User: An asparagine sits among the greasy side chains of a helical face on this Streptococcus sensor histidine kinase. How does the starting minibinder meet that face?

Target: MIAVLLLTWFLFYRPSRKISQSFSRLSAYVTSVGNREETQAPTDLAYDEFNQVSQMSQMIESSRHSQELFFQNSYHELRTPNMSIQGYAEAIQAGVMDSQEASKVILSESTRMLTLVDEILTLSKRKPARPNCRASRFL

Starting binder: DEEEELEERAIALGERLQELHARLKELARRIAEADGDGDEDAEEFRREFVETANEFGEALGDVQEIAREFKELLA

A model of the two together, with the target as the first chain:
């Protein structure tokens, strides 16, 4: 009776503490990422599985930050061509610019903007939480 | 499910922009060819082109807002 209890305690308690400590450290890192704090991912966790999750979390944060900058830059990069398209459209309507020349400019700008919009849509569909656990996702 | 709704709006907006761009291409071609038609045909194509360009510009404004909303979701 007592030997069974001690063996059960030893087998269950010791590994459970290691898992709990690794989970706590990983949970703290994930929380700091959620709060947008710059902290280092833990690299000396008790099990390879936890270290793999830590590495995955670090890659997700790097991907999330890159995506955030892309959307911020895209917001700013759309403004000037948009104003240009509308300005040239007004110039045609007011008769102050040749419509053949202005329409070529508008078409060129709108083509470029459609490419940027396609990049925005493509990136919006990506899941930053899964950056290729096995590196075969990009196809 | 805010993220999914935003993605659906973005997809619909991208399709609208592609449609508007295709109309801009067609109208630009007709404007370039209009020296053989009359001032009234060229004037109609020009007016439609301006309207379509303004619609494209408004849709780009909506894309700017969607990009800002995606940035906030990632923040």
């Amino acid at each position: 009776m007592i030997a069974v209890l001690l063996l059960t305690w030893f087998l269950f308690y010791r590994p459970s503490r290691k898992i709990s400590q690794s989970f706590s450290r990983l949970s703290a890192y994930v929380t700091s990422v959620g709060n947008r704090e710059e902290t280092q991912a833990p690299t000396d966790l008790a099990y390879d599985e936890f270290n793999q999750v830590s590495q995955m979390s670090q890659m997700i944060e790097s991907s999330r930050h890159s995506q955030e900058l892309f959307f911020q830059n895209s917001y700013h990069e759309l403004r000037t061509p948009n104003m240009s398209i509308q300005g040239y459209a007004e110039a045609i309507q007011a008769g102050v610019m040749d419509s053949q020349e202005a329409s070529k400019v508008i078409l060129s700008e709108s083509t470029r903007m459609l490419t940027l919009v396609d990049e925005i849509l493509t990136l919006s569909k990506r899941k930053p939480a899964r950056p290729n656990c096995r590196a075969s996702r990009f196809l | 499910d805010e993220e999914e709704e935003l993605e659906e709006r973005a997809i619909a907006l991208g399709e609208r922009l592609q449609e508007l761009h295709a109309r801009l291409k067609e109208l630009a071609r007709r404007i370039a060819e209009a020296d053989g038609d009359g001032d009234e045909d060229a004037e109609e194509f020009r007016r439609e082109f301006v309207e379509t360009a303004n619609e494209f510009g408004e849709a780009l404004g909506d894309v700017q807002e969607i990009a800002r909303e995606f940035k906030e979701l990632l923040a």

Advisor: It lays two helices along it. The second passes that asparagine, target N82, and runs from target I92 to F71, while the first covers target L107, L114 and V117. All structures here are predicted, and every effect on binding is a computed judgment of the interface, not a measurement.

User: Is a binder variant with A32→P, F56→Y and F70→G favourable for binding?

Advisor: No, it is predicted to be very unfavourable, with no reliable pose. In helix 2, F56 originally rests on target I85, S110 and M113, and F70 on target F71 and S124. Glycine removes a ring, tyrosine adds a hydroxyl in greasy surroundings, and proline may distort helix 1. Any could be responsible.

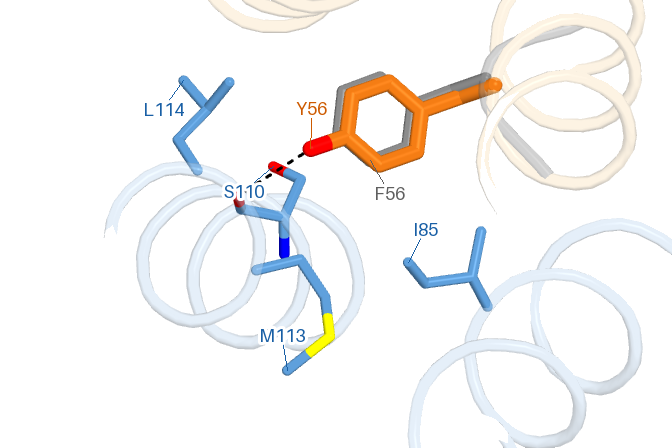
F56→Y near target I85, S110 and M113, with the old side chain gray, the new one orange and target residues blue. Only one of the repeated predictions is pictured each time, with dashes for its possible hydrogen bonds; only those that persist from model to model count as bonds in the text.

User: Would binding be better or worse after I11→Y, R46→K and Q64→Y?

Advisor: Much worse, by prediction. In helix 2, Y64 still touches target Y75 but loses glutamine's hydrogen bond to its backbone and the contact with target L78. In helix 1, Y11 only grazes target K125, where isoleucine packed. K46 keeps target S99, so the bulky rings are likelier culprits.

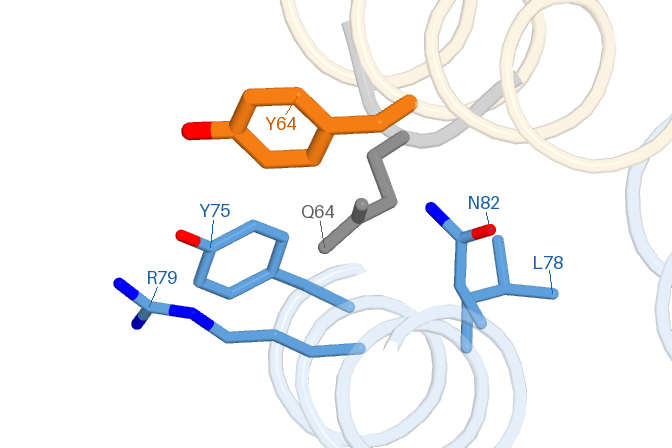
Q64→Y beside target Y75, L78 and R79.

User: Stronger or weaker with A28→Q, G61→S and Q64→M?

Advisor: Stronger, as modelled, making this the best design so far, on which the next variants build. Q28 reaches from helix 1 to target S103, K104 and L107, where alanine fell short. In helix 2, S61 adds a hydrogen bond to target N82. M64 gives up glutamine's hydrogen bond but lies along target Y75, L78 and now R79, plausibly suiting a flexible, nonpolar chain. The credit is shared.

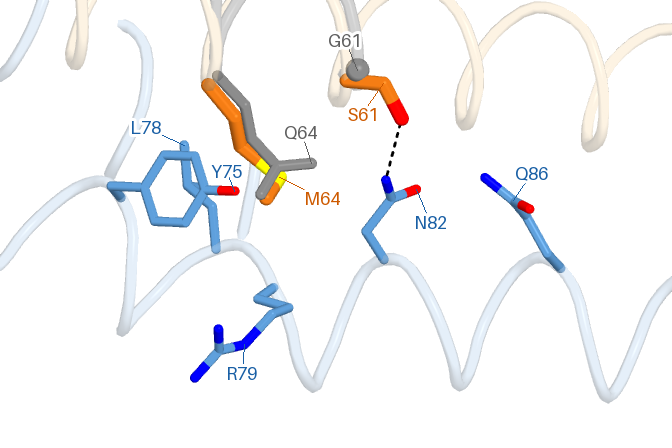
Q64→M and G61→S near target Y75, L78, R79 and N82.

User: Suppose G14→Q, L24→K and F49→V were present. Would this be a poorer binder?

Advisor: Yes, far poorer in the prediction, which finds no dependable arrangement. F49 in helix 2 fits against target I92, S103 and I106, a space valine probably underfills. Helix 1 positions 14 and 24 previously just brushed the target, and a charge at 24, near target L107, may also hurt.

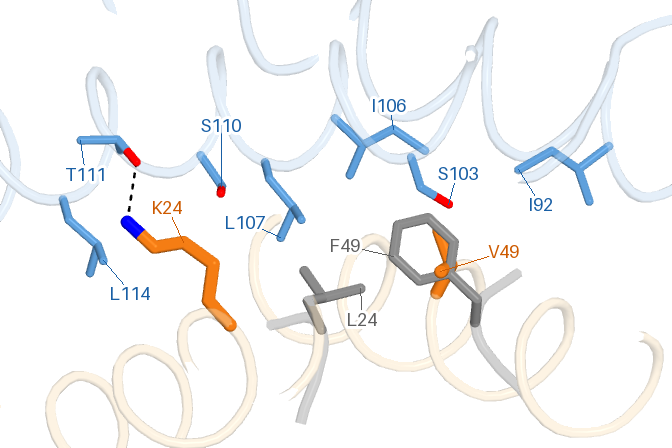
F49→V and L24→K near target I92, I106 and L107.

User: Are I31→M, F49→S and A75→I favourable together?

Advisor: No, the computed loss is large, and the pose is again uncertain. I31 in helix 1 normally contacts target Q100, and the terminal A75 hardly engages. Small, polar serine cannot replace the F49 ring against target I92 and I106, which is a plausible cause, though not an isolated one.

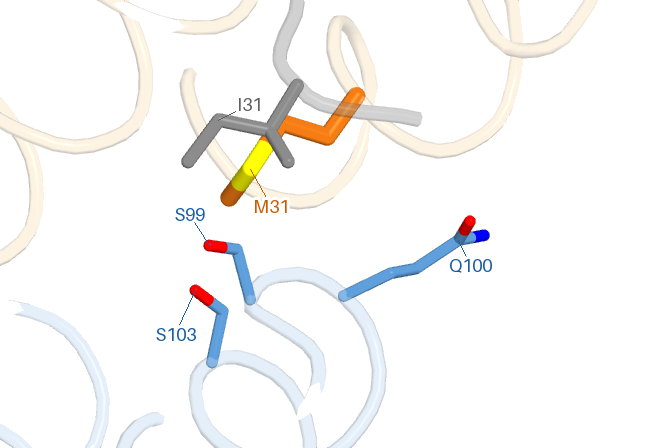
I31→M near target S99, Q100 and S103.

User: Better or worse after G57→Y, S61→D and K71→M, all in helix 2?

Advisor: Much worse, the prediction says. M71 trades lysine's salt bridge with target E68 for contact with target F71. Positions 57 and 61 keep their hydrogen bonds to target N82, and Y57 adds target I85 and Q86. The contacts leave so large a drop unexplained.

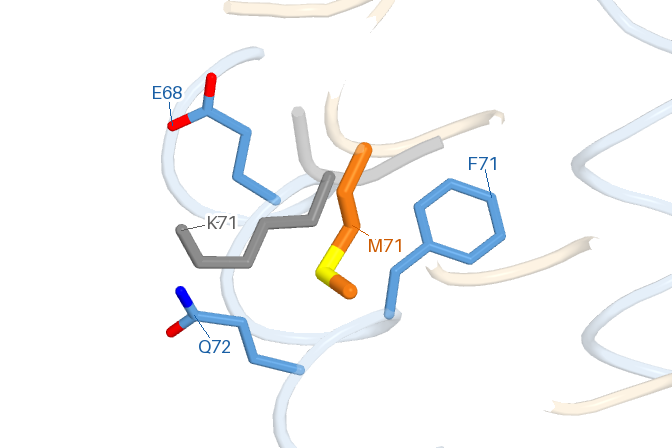
K71→M beside target E68, F71 and Q72.

User: Which word fits I11→V, L17→A and A32→K in helix 1, stronger or weaker?

Advisor: Weaker, by a wide predicted margin. V11 draws back from target K125, A17 no longer reaches target V117, and K32 is as remote from target Q100 as alanine was. Binder Q28 also loses target K104. Shortening both hydrophobic side chains may loosen the helix.

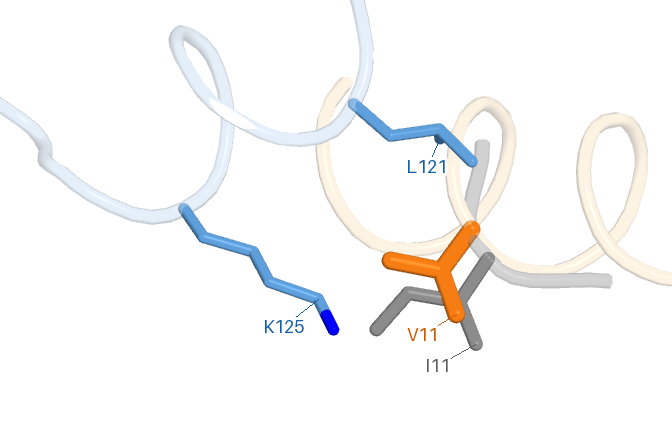
I11→V near target L121 and K125.

User: Would L17→A with M64→L and K71→M make a poorer binder?

Advisor: Yes, a far poorer one is expected. Target V117 again loses its partner at 17, and target E68 its salt bridge. Branched L64 keeps target Y75 and L78 but misses R79. Binder L60, F70 and L74 also shed contacts, suggesting that helix 2 sits less snugly.

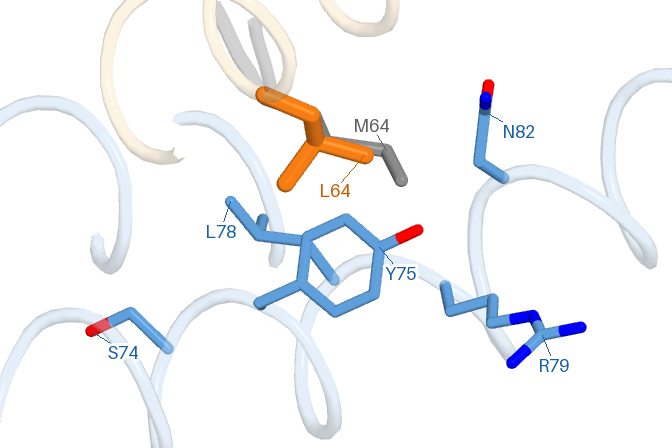
M64→L among target Y75, L78 and R79.

User: Does the combination of L17→F, D35→T and L60→H favour binding?

Advisor: No, it is modelled as unfavourable. H60 in helix 2 keeps leucine's neighbours, target N82 and M113, and hydrogen bonds to N82. However, binder G57 and S61 lose their bonds to it, so histidine may simply displace existing partners. F17 retains target V117, while loop residue T35 retreats from target Q100.

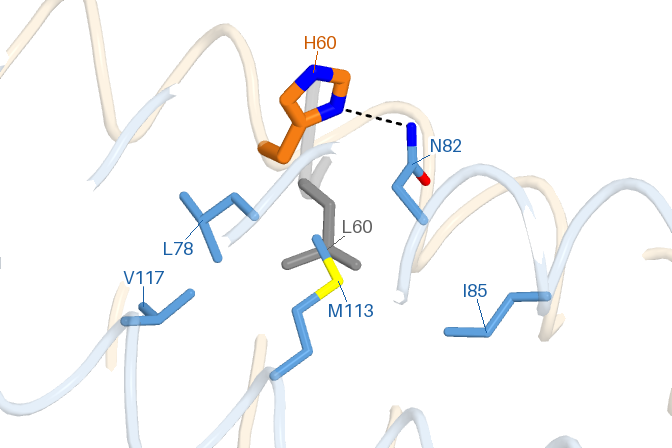
L60→H near target N82, I85 and M113.

User: Would I31→L, G57→L and A75→R leave binding better or worse?

Advisor: Worse, according to the prediction. L57 packs against target N82, I85 and Q86, but the hydrogen bonds from binder positions 57 and 61 to N82 vanish, perhaps because leucine holds the helix away. L31 loses its hold on target Q100. The terminal R75 gains a backbone hydrogen bond with target R36.

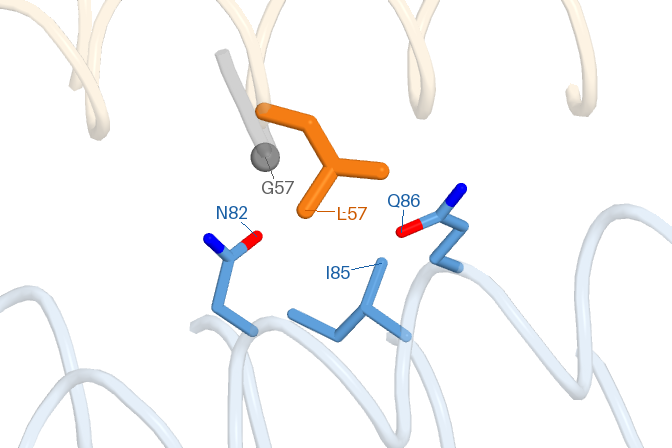
G57→L against target N82, I85 and Q86.

User: Is a variant with A32→Y, L60→Y and F70→Q stronger or weaker?

Advisor: Far weaker, as computed. Q70 abandons the ring contact with target F71. Y60 reaches further than leucine, to target L78 and V117, but binder M64 loses target Y75, which hints at crowding. Y32 adds a backbone hydrogen bond with target Q100.

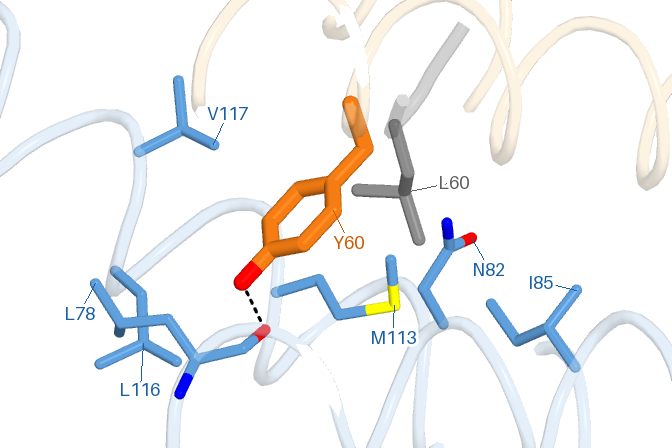
L60→Y among target L78, N82, M113 and V117.

User: Suppose it carried D35→Y, V63→I and L74→N. Would it bind more poorly?

Advisor: Yes, the predicted decline is large. L74, at the end of helix 2, nestles among target R64, Q67, E68 and F71, whereas polar asparagine keeps only E68. Y35 and I63 retain their partners, target Q100 and V117, so the lost leucine is the leading suspect.

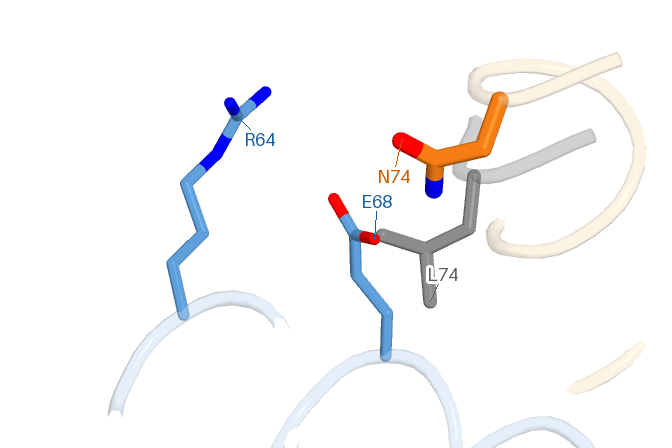
L74→N near target R64 and E68, with the old binder laid onto the new pose.

User: Is it favourable to combine A32→Y, F49→H and L60→T?

Advisor: No, strongly unfavourable in the prediction. H49 keeps target S103 and I106 but loses I92, suggesting that a smaller, polar ring is a poor substitute. T60 retains leucine's contacts and adds target L78, though β-branched threonine suits helices less well. Y32 again bonds to target Q100.

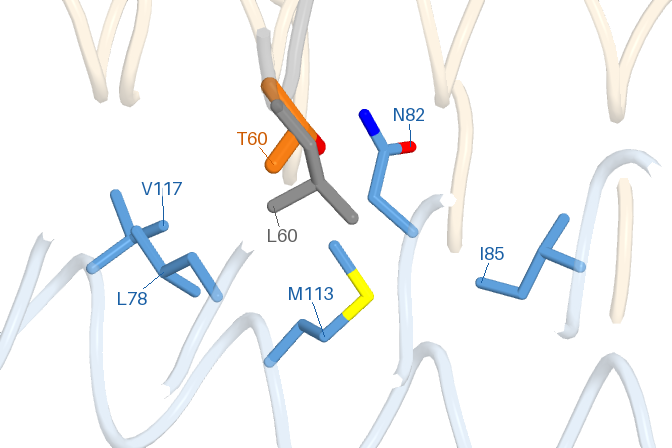
L60→T near target L78, N82 and M113.

User: Does binding get better or worse with E4→D, A10→L and K71→A?

Advisor: Better, by prediction, and this becomes the best design so far, the basis for what follows. L10 extends from helix 1 onto target I120 and L121, greasy surface that alanine left largely uncovered. That is the likeliest source of the gain, since D4 makes no lasting contact. A71 settles against target F71 and Q72 without the E68 salt bridge, so that bridge appears dispensable.

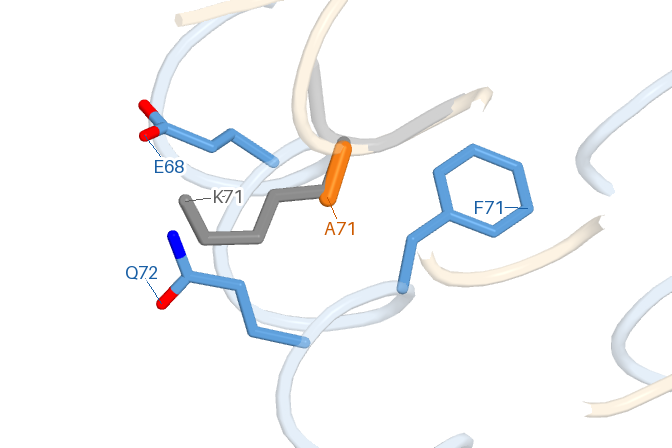
K71→A beside target E68, F71 and Q72.

User: Stronger or weaker for A67→Q, L73→I and L74→E, late in helix 2?

Advisor: Much weaker, as modelled. E74 loses leucine's packing and brings a negative charge near target E68, while I73 loses a backbone hydrogen bond with target R36. Q67 reaches target F71, S74 and I120, but binder F70 and A71 lose F71, and binder L10 loses I120, as though displaced.

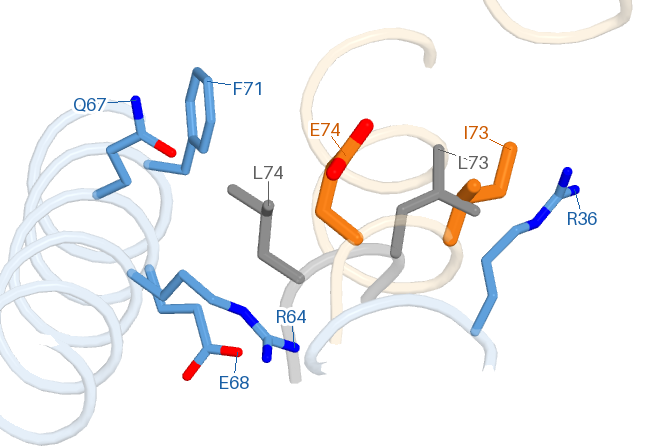
L74→E and L73→I near target R36, R64, E68 and F71.

User: Would L17→A, A34→L and A67→L make it a poorer binder?

Advisor: No, it is predicted to be about as good, and the best design so far stands. L67 packs against target F71, S74, Y75 and I120, and loop residue L34 gains a backbone hydrogen bond with target Q100. These may offset A17 losing target V117 and binder L10 losing I120. Alanine at 17 therefore cannot by itself be blamed for the earlier drops.

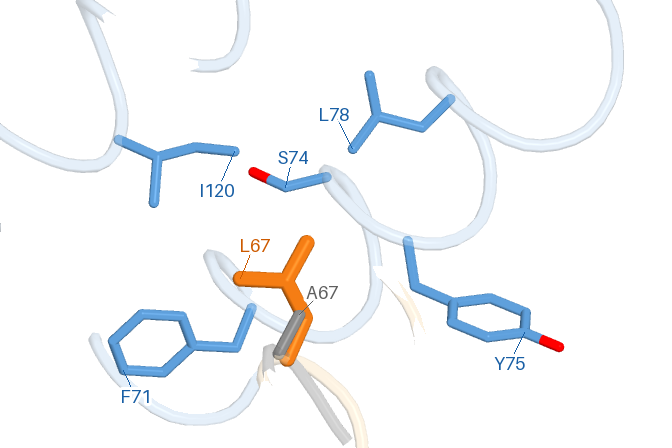
A67→L among target F71, S74, Y75 and I120.

User: Are I31→H, R46→Y and M64→D favourable?

Advisor: No, a large loss is predicted. Short, charged D64 keeps target Y75 but loses L78 and R79. H31 lets go of target S99 and Q100, and although Y46 contacts both from helix 2, it gives up target I92. Losing nonpolar cover at 31 and 64 may explain the result.

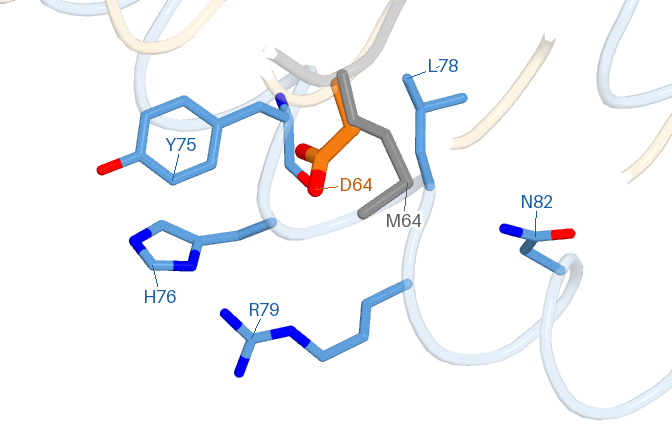
M64→D near target Y75, L78 and R79.

User: Better or worse after E3→N, Q28→M and G57→D?

Advisor: Far worse, in the computed comparison. M28 keeps glutamine's partners, target S103, K104 and L107, and N3 at the start of helix 1 only skims the target. D57 loses the backbone hydrogen bond with target N82 and places a charge near target I85. That may unsettle the fit, since binder I31 and F49 also lose contacts.

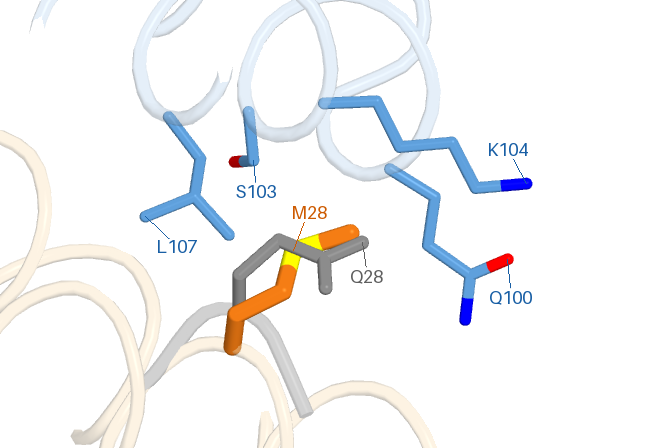
Q28→M near target S103, K104 and L107.

User: Which design comes out best overall?

Advisor: The one carrying E4→D, A10→L, A28→Q, G61→S, Q64→M and K71→A. It has a confidently modelled interface and is predicted to bind better than the start.

Its sequence is: DEEDELEERLIALGERLQELHARLKELQRRIAEADGDGDEDAEEFRREFVETANEFGEALSDVMEIAREFAELLA

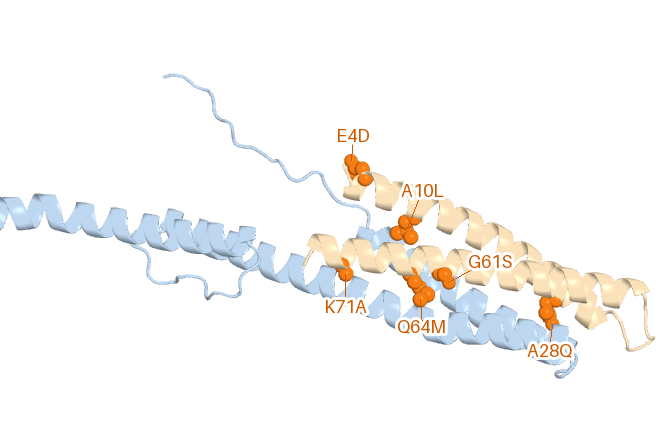
The whole final complex, with the target pale blue, the binder pale orange and side chains that differ from the start as orange spheres.

User: What does this target want from a binder?

Advisor: The predictions favor a long hydrophobic seam, though substitutions came in groups and individual roles are inferred. In helix 2, they favor phenylalanine at 49 against target I92 and I106, at 56 against I85 and M113, and at 70 against F71. They favor leucine at 60 against target M113, flexible methionine at 64 along Y75, L78 and R79, and leucine at 74 between R64 and F71.

Beside target N82, they favor small residues that allow hydrogen bonding, glycine at 57 and serine at 61. In helix 1, they favor leucine at 10 over target I120 and L121, glutamine at 28 reaching S103 to L107, and isoleucine at 31 by Q100.

They argue against shrinking the hydrophobic anchors or making them polar, against bulk or charge at 57, and against adding contacts that displace a neighbour's.